The target was an acylphosphatase from Bacillota, a small enzyme that hydrolyses acyl phosphates. The site lay across one face of a helix and the neighbouring strands, where hydrophobic side chains sat among charged and polar ones.

Target sequence: MERNHLIVHGRVQGVGFRASAKQIADELDITGWAKNKSDGTVEIDAEGEGRQLKQFIDKINEGPTPFAKVQALDITEKEVTNSYDSFRTI

Starting antibody Fv: VH: EVQLVQSGAEVKKPGSSVKVSCKASGGSPKYYAISWVRQAPGQGLEWMGGIGTFNDTANYAQKFQGRVTITADESTSTAYMELSSLRSEDTAVYYCAREDFNSDNSYPSWGQGTLVTVSS VL: NFMLTQPHSVSESPGKTVTISCTRSSGSIGENYVYWYQQRPGSAPTTVIYRNNERPSGVPDRFSGSIDSSSNSASLTISGLKTEDEADYYCQSQEFTSSYMVFGGGTKLTVL

Structure prediction before any mutation:
Amino acid sequence: MERNHLIVHGRVQGVGFRASAKQIADELDITGWAKNKSDGTVEIDAEGEGRQLKQFIDKINEGPTPFAKVQALDITEKEVTNSYDSFRTI
Amino acid sequence: EVQLVQSGAEVKKPGSSVKVSCKASGGSPKYYAISWVRQAPGQGLEWMGGIGTFNDTANYAQKFQGRVTITADESTSTAYMELSSLRSEDTAVYYCAREDFNSDNSYPSWGQGTLVTVSS
Amino acid sequence: NFMLTQPHSVSESPGKTVTISCTRSSGSIGENYVYWYQQRPGSAPTTVIYRNNERPSGVPDRFSGSIDSSSNSASLTISGLKTEDEADYYCQSQEFTSSYMVFGGGTKLTVL
């Protein structure tokens, strides 16, 4: 189990990003959340097994929808909380 | 505050290969990208290829098709660039550039460069 | 793929302001972050601007970056020009997902 906090920069709001991130997270057994920030970024907090979590981040980096454009990704490793039972958009 | 130290200068004959190393101290062990960029005498910067967290394999510029191999050894924090079938126009300074996706190092740091001279 | 075009050289006097342009040939300049590198003679490049307009720690605030969608270009501006600013300057952009870097041709800044 690992946890990463992400700030996703680019054209990432209003393009189905959070919904697609949830779909990818559910497929990879990733828990946590994604939310839009007022500065135009998407914030993600994600917990899962190391390989699946890396695959999740790889897919976020690629742009999870054809309308999204990821320009940068800030990744912070954090202590696992075990406080999530699903991945939610908020 | 990633620091990058490259291997020393090399003199090579046409048709041979060179392997340049780039050792990182500090930085993220999991979330990074390393690019190899060369500079011929009096010329600009030219991207050769890169490897990192978001690529299971290295990516290469089309110009270097089949001649360049980029690898990384995470246990030693060292990346390598090998250029084969050397020609005189490959005489250049070869740089590594590393970006860590940790929030403290969100921009490339550059190695000191490695001069490779190809002469017959 | 796209190209980034820079002027070959610029010159200006100490204390003045210089702007170096970086024009993108296709697609929007705003699609990818622009980075600026300084290279002094005989030295490795160093990053002076990242993500269009951010400065690494230790880079003086007289260095600034901007983008202009109407001209499809990025600019590096150096105010209060010092003789130590004499160097080659490169802009660079890339597709974030592929690590593929595109460099401008470089601009030689002369401080007279």

All structures and effects on binding described here were computed rather than measured, and they may be mistaken. Binder residues carry H: for the heavy chain or L: for the light chain, and target residues have no prefix. Numbering is sequential along each chain, not by an antibody scheme.

In the starting model, the heavy chain covered Ile57 on the helix and Leu73 and Ile75 on the adjacent strand, while the light chain reached His9, Gln71 and Asp74. Each step was made on, and compared with, the best design so far, called the working design.

Step 1 combined H:p.Tyr31Thr in CDR-H1 with L:p.Phe96Lys in CDR-L3. The tyrosine had hydrogen-bonded to Asn4 and rested against Ile57, Ile75 and Glu77, and the phenylalanine had covered Asn61, Val70 and Gln71. Applied to the starting design, the pair yielded a far looser predicted binder and was dropped. No reliable pose emerged. Stripping aromatic cover from both patches probably cost too much, though the share of each was unknown.

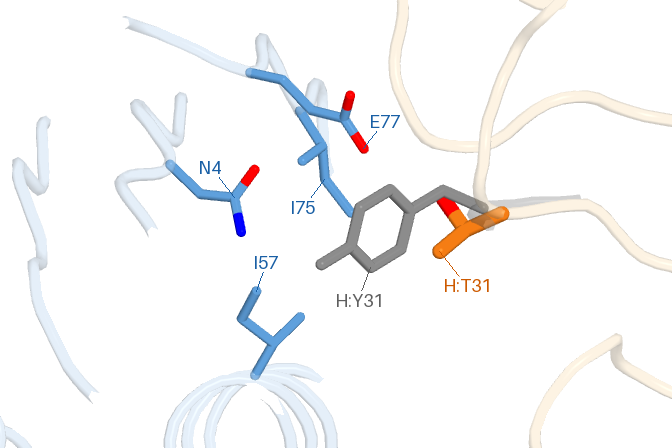
H:p.Tyr31Thr laid onto the earlier pose near Asn4, Ile57, Ile75 and Glu77, with the old side chain gray, the new one orange and target residues blue. Throughout, dashed lines are the polar contacts of just the one model drawn; the text follows the consensus of the predictions, so the two can differ.

Step 2 paired H:p.Phe101Arg in CDR-H3 with L:p.Thr97Pro in CDR-L3. The phenylalanine had lain against Ile75, sharing a backbone hydrogen bond with it, and the threonine had grazed Asn61 and Glu62. The computed outcome was no real change in binding, and neither edit was kept. H:Arg101 retained the backbone bond without the packing, L:Pro97 settled against Asn61, and H:Thr53 lost its backbone bond to Lys54. The ring at H:101 seemed dispensable, unless the proline compensated.

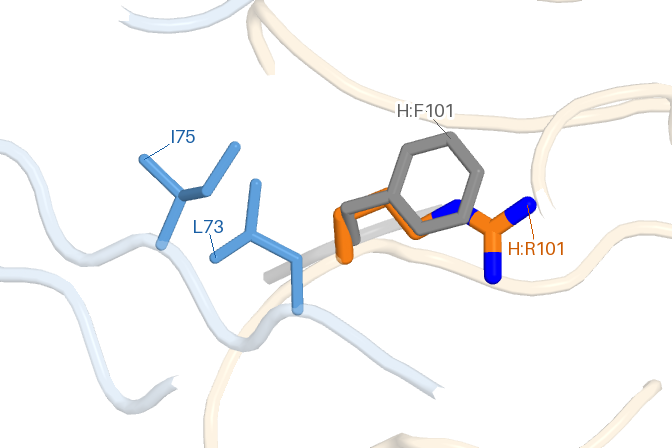
H:p.Phe101Arg beside Leu73 and Ile75.

Step 3 made H:p.Ser103Pro and H:p.Ser106Asn in CDR-H3. The first serine had only brushed Ile75 and Thr76, and the second Asp74. The edits rendered the binder far stickier in the model, and this variant became the working design. H:Pro103 pressed against Asp74, H:Asn106 hydrogen-bonded to Asp74 and the Leu73 backbone, and L:Tyr33 gained a hydrogen bond to His9. The longer amide probably reached polar groups that serine could not, while proline may have steadied the loop. Neither was tested alone.

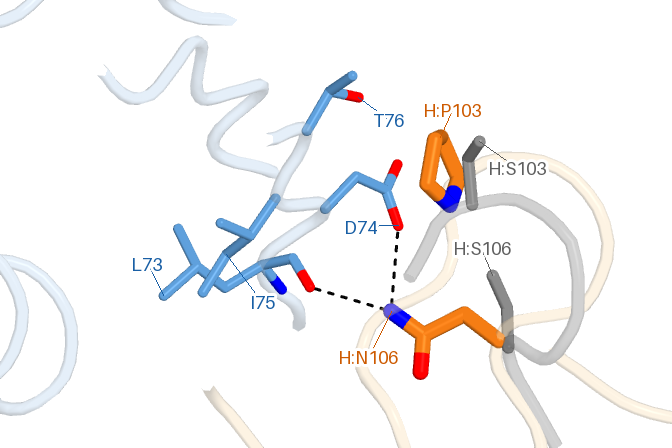
H:p.Ser103Pro and H:p.Ser106Asn along Leu73, Asp74, Ile75 and Thr76.

Step 4 introduced H:p.Asn102Val in CDR-H3 and L:p.Glu31Asp in CDR-L1. The asparagine had skimmed Asp74, and the glutamate had made a backbone hydrogen bond to Gln71. The edits yielded a binder predicted to match the working design and were set aside. H:Val102 remained peripheral, L:Asp31 exchanged the Gln71 bond for packing and a salt bridge with Lys69, and H:Pro103 lost its packing against Asp74. The gains and losses may simply have cancelled.

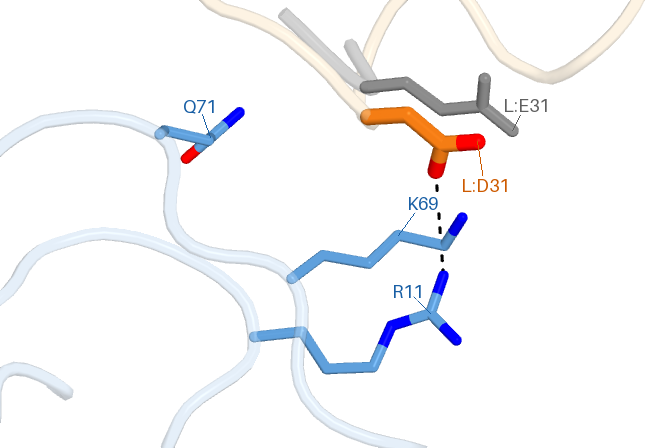
L:p.Glu31Asp with Arg11, Lys69 and Gln71.

Step 5 tried H:p.Tyr31Arg with the CDR-L1 edit L:p.Tyr33Lys. H:Tyr31 had bonded to Asn4 and contacted Lys54, Ile57 and Ile75, while L:Tyr33 had bonded to His9 and covered Gln71 and Ala72. The outcome was a large predicted loss of binding, so the working design stood. The variant could not be placed with confidence. Flexible cations were probably poor substitutes for rings that supplied both a flat surface and a hydroxyl.

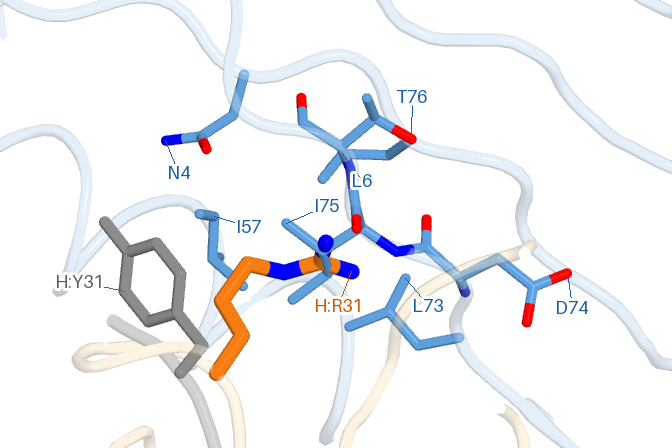
H:p.Tyr31Arg superimposed on the earlier pose near Asn4, Ile57 and Ile75.

Step 6 changed CDR-H2 through H:p.Gly52Phe and H:p.Asn55Ser. The glycine had made no steady contact, and the asparagine had scarcely reached Asp58. Together they rendered the modelled binder stickier, and both were carried forward. H:Phe52 only grazed Asn61, and H:Ser55 stayed at the fringe of Asp58, so direct contacts did not explain the gain. Elsewhere, H:Phe54 added packing against Lys54 and L:Phe96 against Leu73, suggesting that the existing aromatics had become better seated.

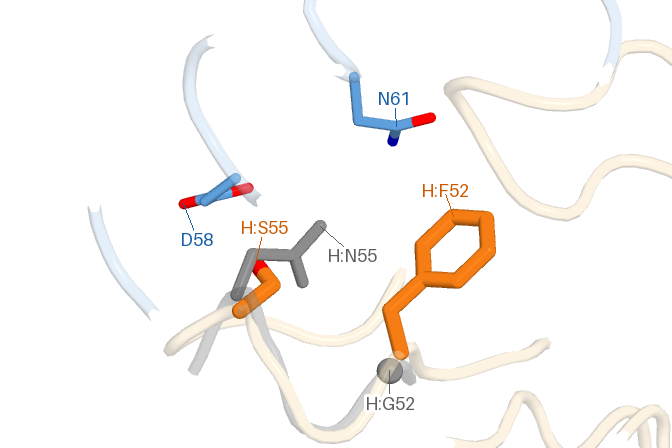
H:p.Gly52Phe and H:p.Asn55Ser near Asp58 and Asn61.

Step 7 joined H:p.Ser55Tyr to H:p.Phe101Leu. The serine had lightly touched Asp58, and the phenylalanine had lain against Leu73 and Ile75, with its backbone bond to the latter. The pair yielded a much looser binder in the prediction and was discarded. There was no trustworthy pose to inspect. Since arginine had been tolerated at H:101, losing that ring seemed an incomplete explanation. Either the branched leucine or the new tyrosine might have fitted poorly.

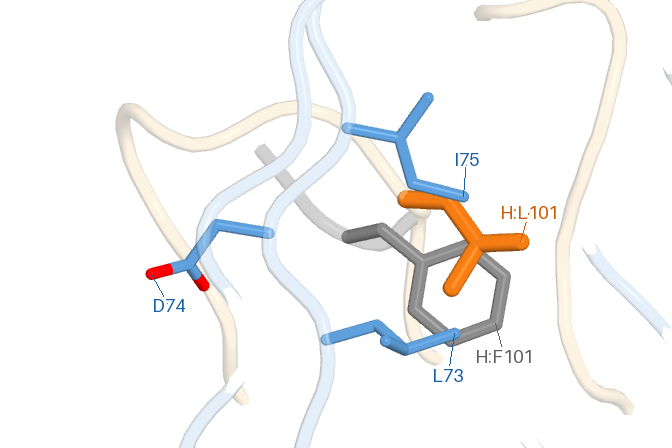
H:p.Phe101Leu laid onto the earlier pose beside Leu73, Asp74 and Ile75.

Step 8 coupled H:p.Ser55Tyr with L:p.Tyr33Ala. The serine had sat at the edge of Asp58, and L:Tyr33 had engaged His9, Gln71 and Ala72. The computed outcome was a steep loss of binding, and neither edit was retained. H:Tyr55 leaned on Asp58, but L:Ala33 kept only a faint touch on Gln71. Losing the ring and its His9 bond was a plausible cause, although H:Tyr55 had now appeared in two poor variants and remained suspect.

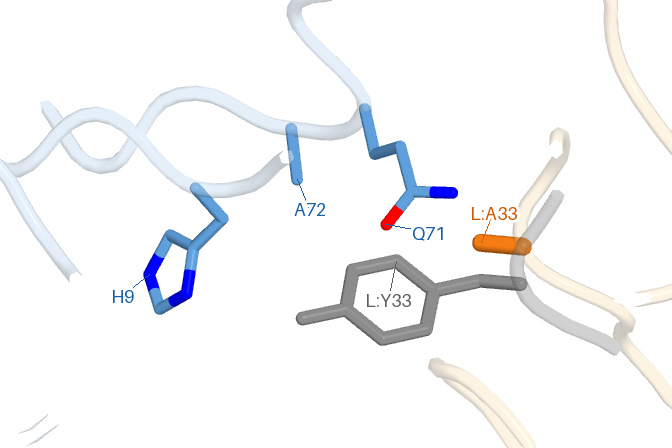
L:p.Tyr33Ala facing His9, Gln71 and Ala72.

Step 9 combined H:p.Tyr31Arg with L:p.Glu31Gln. The tyrosine had bonded to Asn4 amid Lys54, Ile57, Ile75 and Glu77, and the glutamate had made backbone hydrogen bonds to Lys69 and Gln71. The edits left the binder far less sticky by prediction and were dropped. No dependable pose was found. Because L:31 had accepted aspartate, the likelier cause was replacing the tyrosine with a charge beside the target's isoleucines.

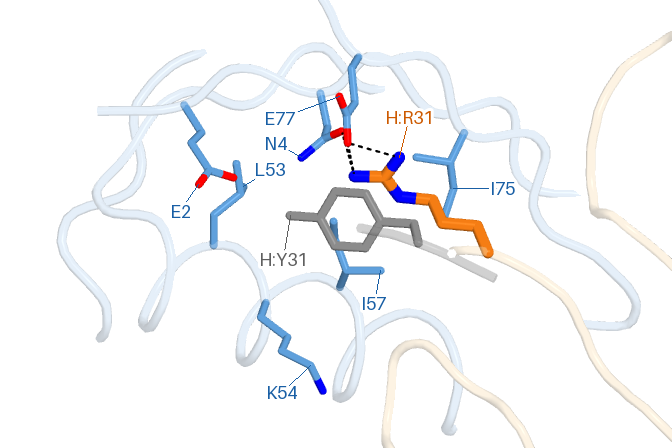
H:p.Tyr31Arg among Asn4, Lys54, Ile57, Ile75 and Glu77.

Step 10 made H:p.Phe54Lys in CDR-H2 and L:p.Arg51Tyr in CDR-L2. The phenylalanine had spanned Lys54, Ile57, Asp58, Asn61 and Leu73, and the arginine had formed a salt bridge with Asp74. The pair yielded a far looser computed binder, leaving the working design unchanged. Its placement was uncertain. Putting a charge between helix and strand near Lys54, removing the countercharge for Asp74, or both could have been responsible.

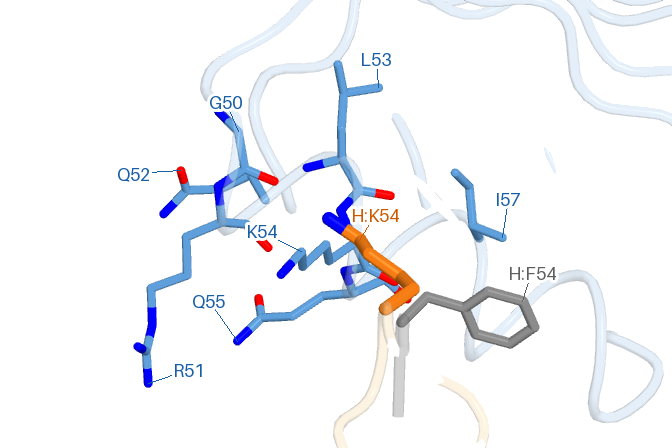
H:p.Phe54Lys overlaid on the earlier pose near the target's Leu53, Lys54 and Ile57.

Step 11 paired H:p.Ser55Arg with L:p.Gly30Gln in CDR-L1. The serine had brushed Asp58, and the glycine had bonded to Gln71 through its backbone. The outcome was no appreciable change in predicted binding, and the edits were not adopted. H:Arg55 lay against Asp58 and formed a salt bridge with it, while L:Gln30 preserved the backbone bond. The new ion pair perhaps repaid little more than the cost of displacing water and ordering a long side chain.

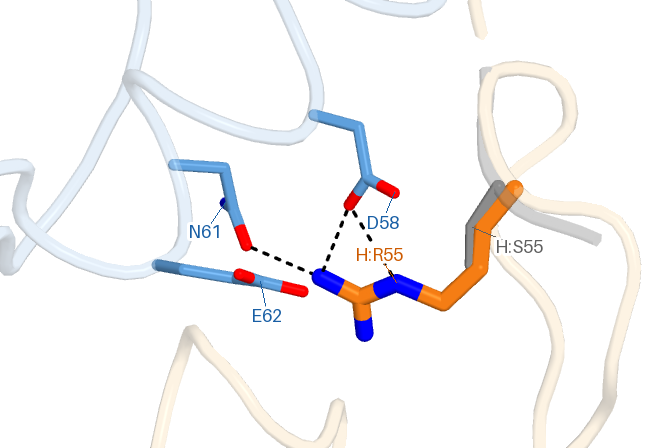
H:p.Ser55Arg with Asp58, Asn61 and Glu62.

Step 12 introduced H:p.Tyr31Gln and L:p.Glu31Trp. The tyrosine had bonded to Asn4 and covered the patch around Ile57 and Ile75, and the glutamate had made backbone bonds to Lys69 and Gln71. In the model, the edits rendered the binder much less sticky, and both were discarded. No convincing pose resulted. Glutamine, like threonine and arginine, probably could not reproduce the tyrosine's broad packing, though the bulky tryptophan may also have interfered.

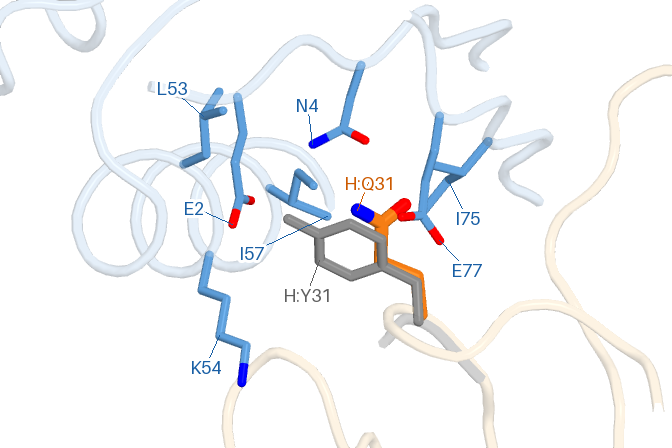
H:p.Tyr31Gln laid onto the earlier pose among Asn4, Ile57, Ile75 and Glu77.

Step 13 made H:p.Thr53Ser in CDR-H2 and L:p.Thr97Ser in CDR-L3. The first threonine had just reached Lys54, and the second Asn61 and Val70. The edits yielded a tighter predicted binder, which became the working design. H:Ser53 stayed marginal, whereas L:Ser97 nestled against Asn61 and hydrogen-bonded to its backbone. H:Tyr31 lost its packing against Lys54. Shedding a methyl group may have let the light-chain hydroxyl approach the helix, but the two edits were not separated.

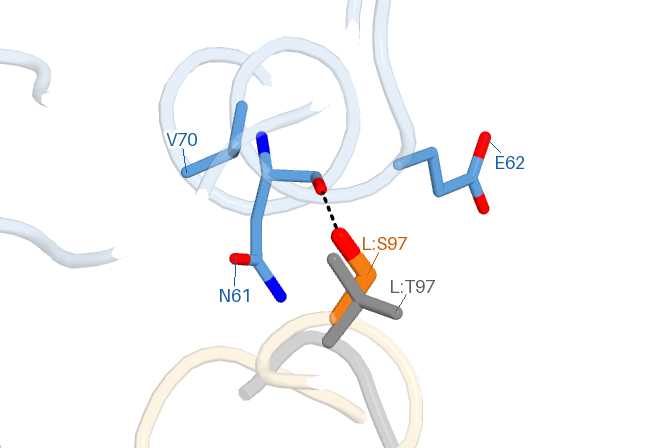
L:p.Thr97Ser beside Asn61, Glu62 and Val70.

Step 14 tried H:p.Phe54Tyr with L:p.Tyr33Pro. The phenylalanine had bridged the helix and Leu73, and the tyrosine had bonded to His9 while covering Gln71 and Ala72. The modelled outcome was a large loss of binding, and neither edit was kept. H:Tyr54 gained a hydrogen bond to Asn61 but left Leu73, L:Pro33 held only Gln71, and L:Ser97 lost its bond to the Asn61 backbone. The added bond apparently could not offset these losses across both chains.

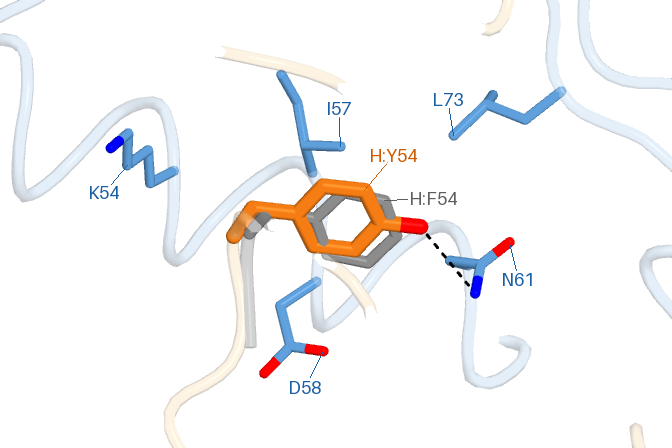
H:p.Phe54Tyr against Lys54, Ile57, Asp58, Asn61 and Leu73.

Step 15 combined L:p.Arg51Leu with L:p.Ser97Thr. The arginine had paired with Asp74, and the serine had sat against Asn61, bonded to its backbone. The edits made the binder far less sticky by computation, so the working design stood. The pose was too uncertain to read. Earlier designs had docked with threonine at L:97, which pointed to the missing salt bridge as the probable larger cost.

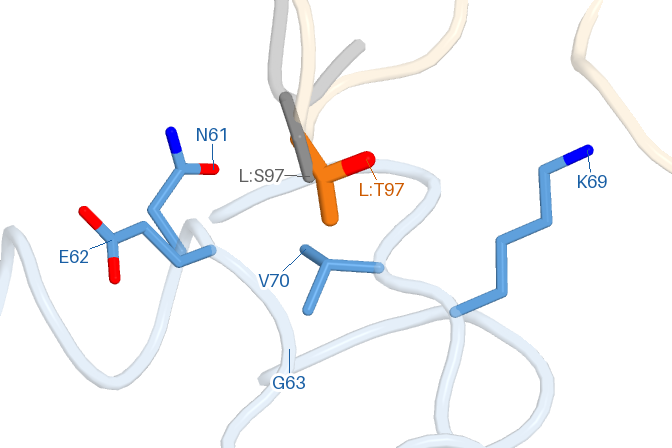
L:p.Ser97Thr superimposed on the earlier pose near Asn61, Glu62 and Val70.

Step 16 paired H:p.Phe52Ser with L:p.Glu31Lys. The phenylalanine had grazed Asn61, and the glutamate had made a backbone bond to Gln71. The pair yielded a looser predicted binder and was set aside. H:Ser52 had no steady contact, and L:Lys31 kept the bond. H:Phe54 slipped off Leu73 and L:Phe96 off Asn61, although H:Phe101 picked up Leu73. H:Lys30 traded its backbone bond to Glu77 for a salt bridge, and H:Glu74 paired with Lys54. The shifts fitted a supporting role for H:Phe52, but reversing a charge near Lys69 could also have mattered.

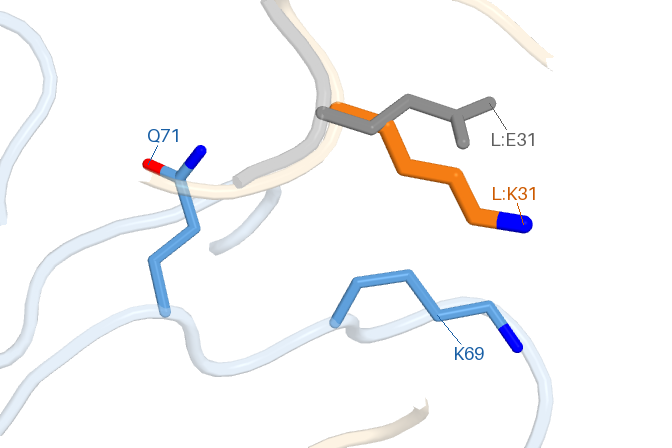
L:p.Glu31Lys beside Lys69 and Gln71.

The best design overall came from step 13. It carried H:p.Gly52Phe, H:p.Thr53Ser, H:p.Asn55Ser, H:p.Ser103Pro, H:p.Ser106Asn and L:p.Thr97Ser. It was predicted to bind far better than the start, with a confidently modelled interface.

Final design: VH: EVQLVQSGAEVKKPGSSVKVSCKASGGSPKYYAISWVRQAPGQGLEWMGGIFSFSDTANYAQKFQGRVTITADESTSTAYMELSSLRSEDTAVYYCAREDFNPDNNYPSWGQGTLVTVSS VL: NFMLTQPHSVSESPGKTVTISCTRSSGSIGENYVYWYQQRPGSAPTTVIYRNNERPSGVPDRFSGSIDSSSNSASLTISGLKTEDEADYYCQSQEFSSSYMVFGGGTKLTVL

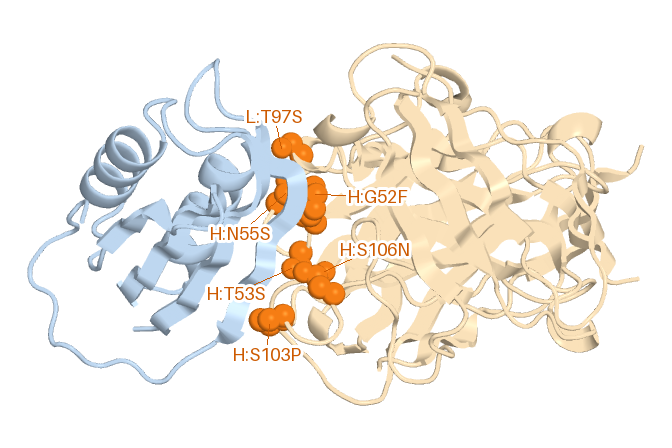
The whole final complex, with the target pale blue, the binder pale orange and side chains that differ from the start as orange spheres.

The predictions favored aromatic cover across the site: tyrosine at H:31 for Asn4, Ile57 and Ile75, phenylalanine at H:54 between the helix and Leu73, tyrosine at L:33 for His9, and phenylalanine at L:96 over Asn61 and Val70 through Leu73. Around Asp74, they favored arginine at L:51 together with proline at H:103 and asparagine at H:106. A small hydroxyl at L:97 suited the Asn61 backbone, and a ring at H:52 may have supported nearby contacts. All edits came in pairs, so these individual preferences remained inferences.

The backbone bonds from H:101 to Ile75 and from L:30 and L:31 to Gln71 survived some side-chain changes, while extra salt bridges to Asp58 or Lys69 came with no net predicted gain. The predictions argued against replacing the main aromatics with small, polar or charged residues, against removing the positive charge opposite Asp74 and, less certainly, against tyrosine at H:55. They favored keeping those anchors and refining the loops around them with compact residues able to reach the target's backbone.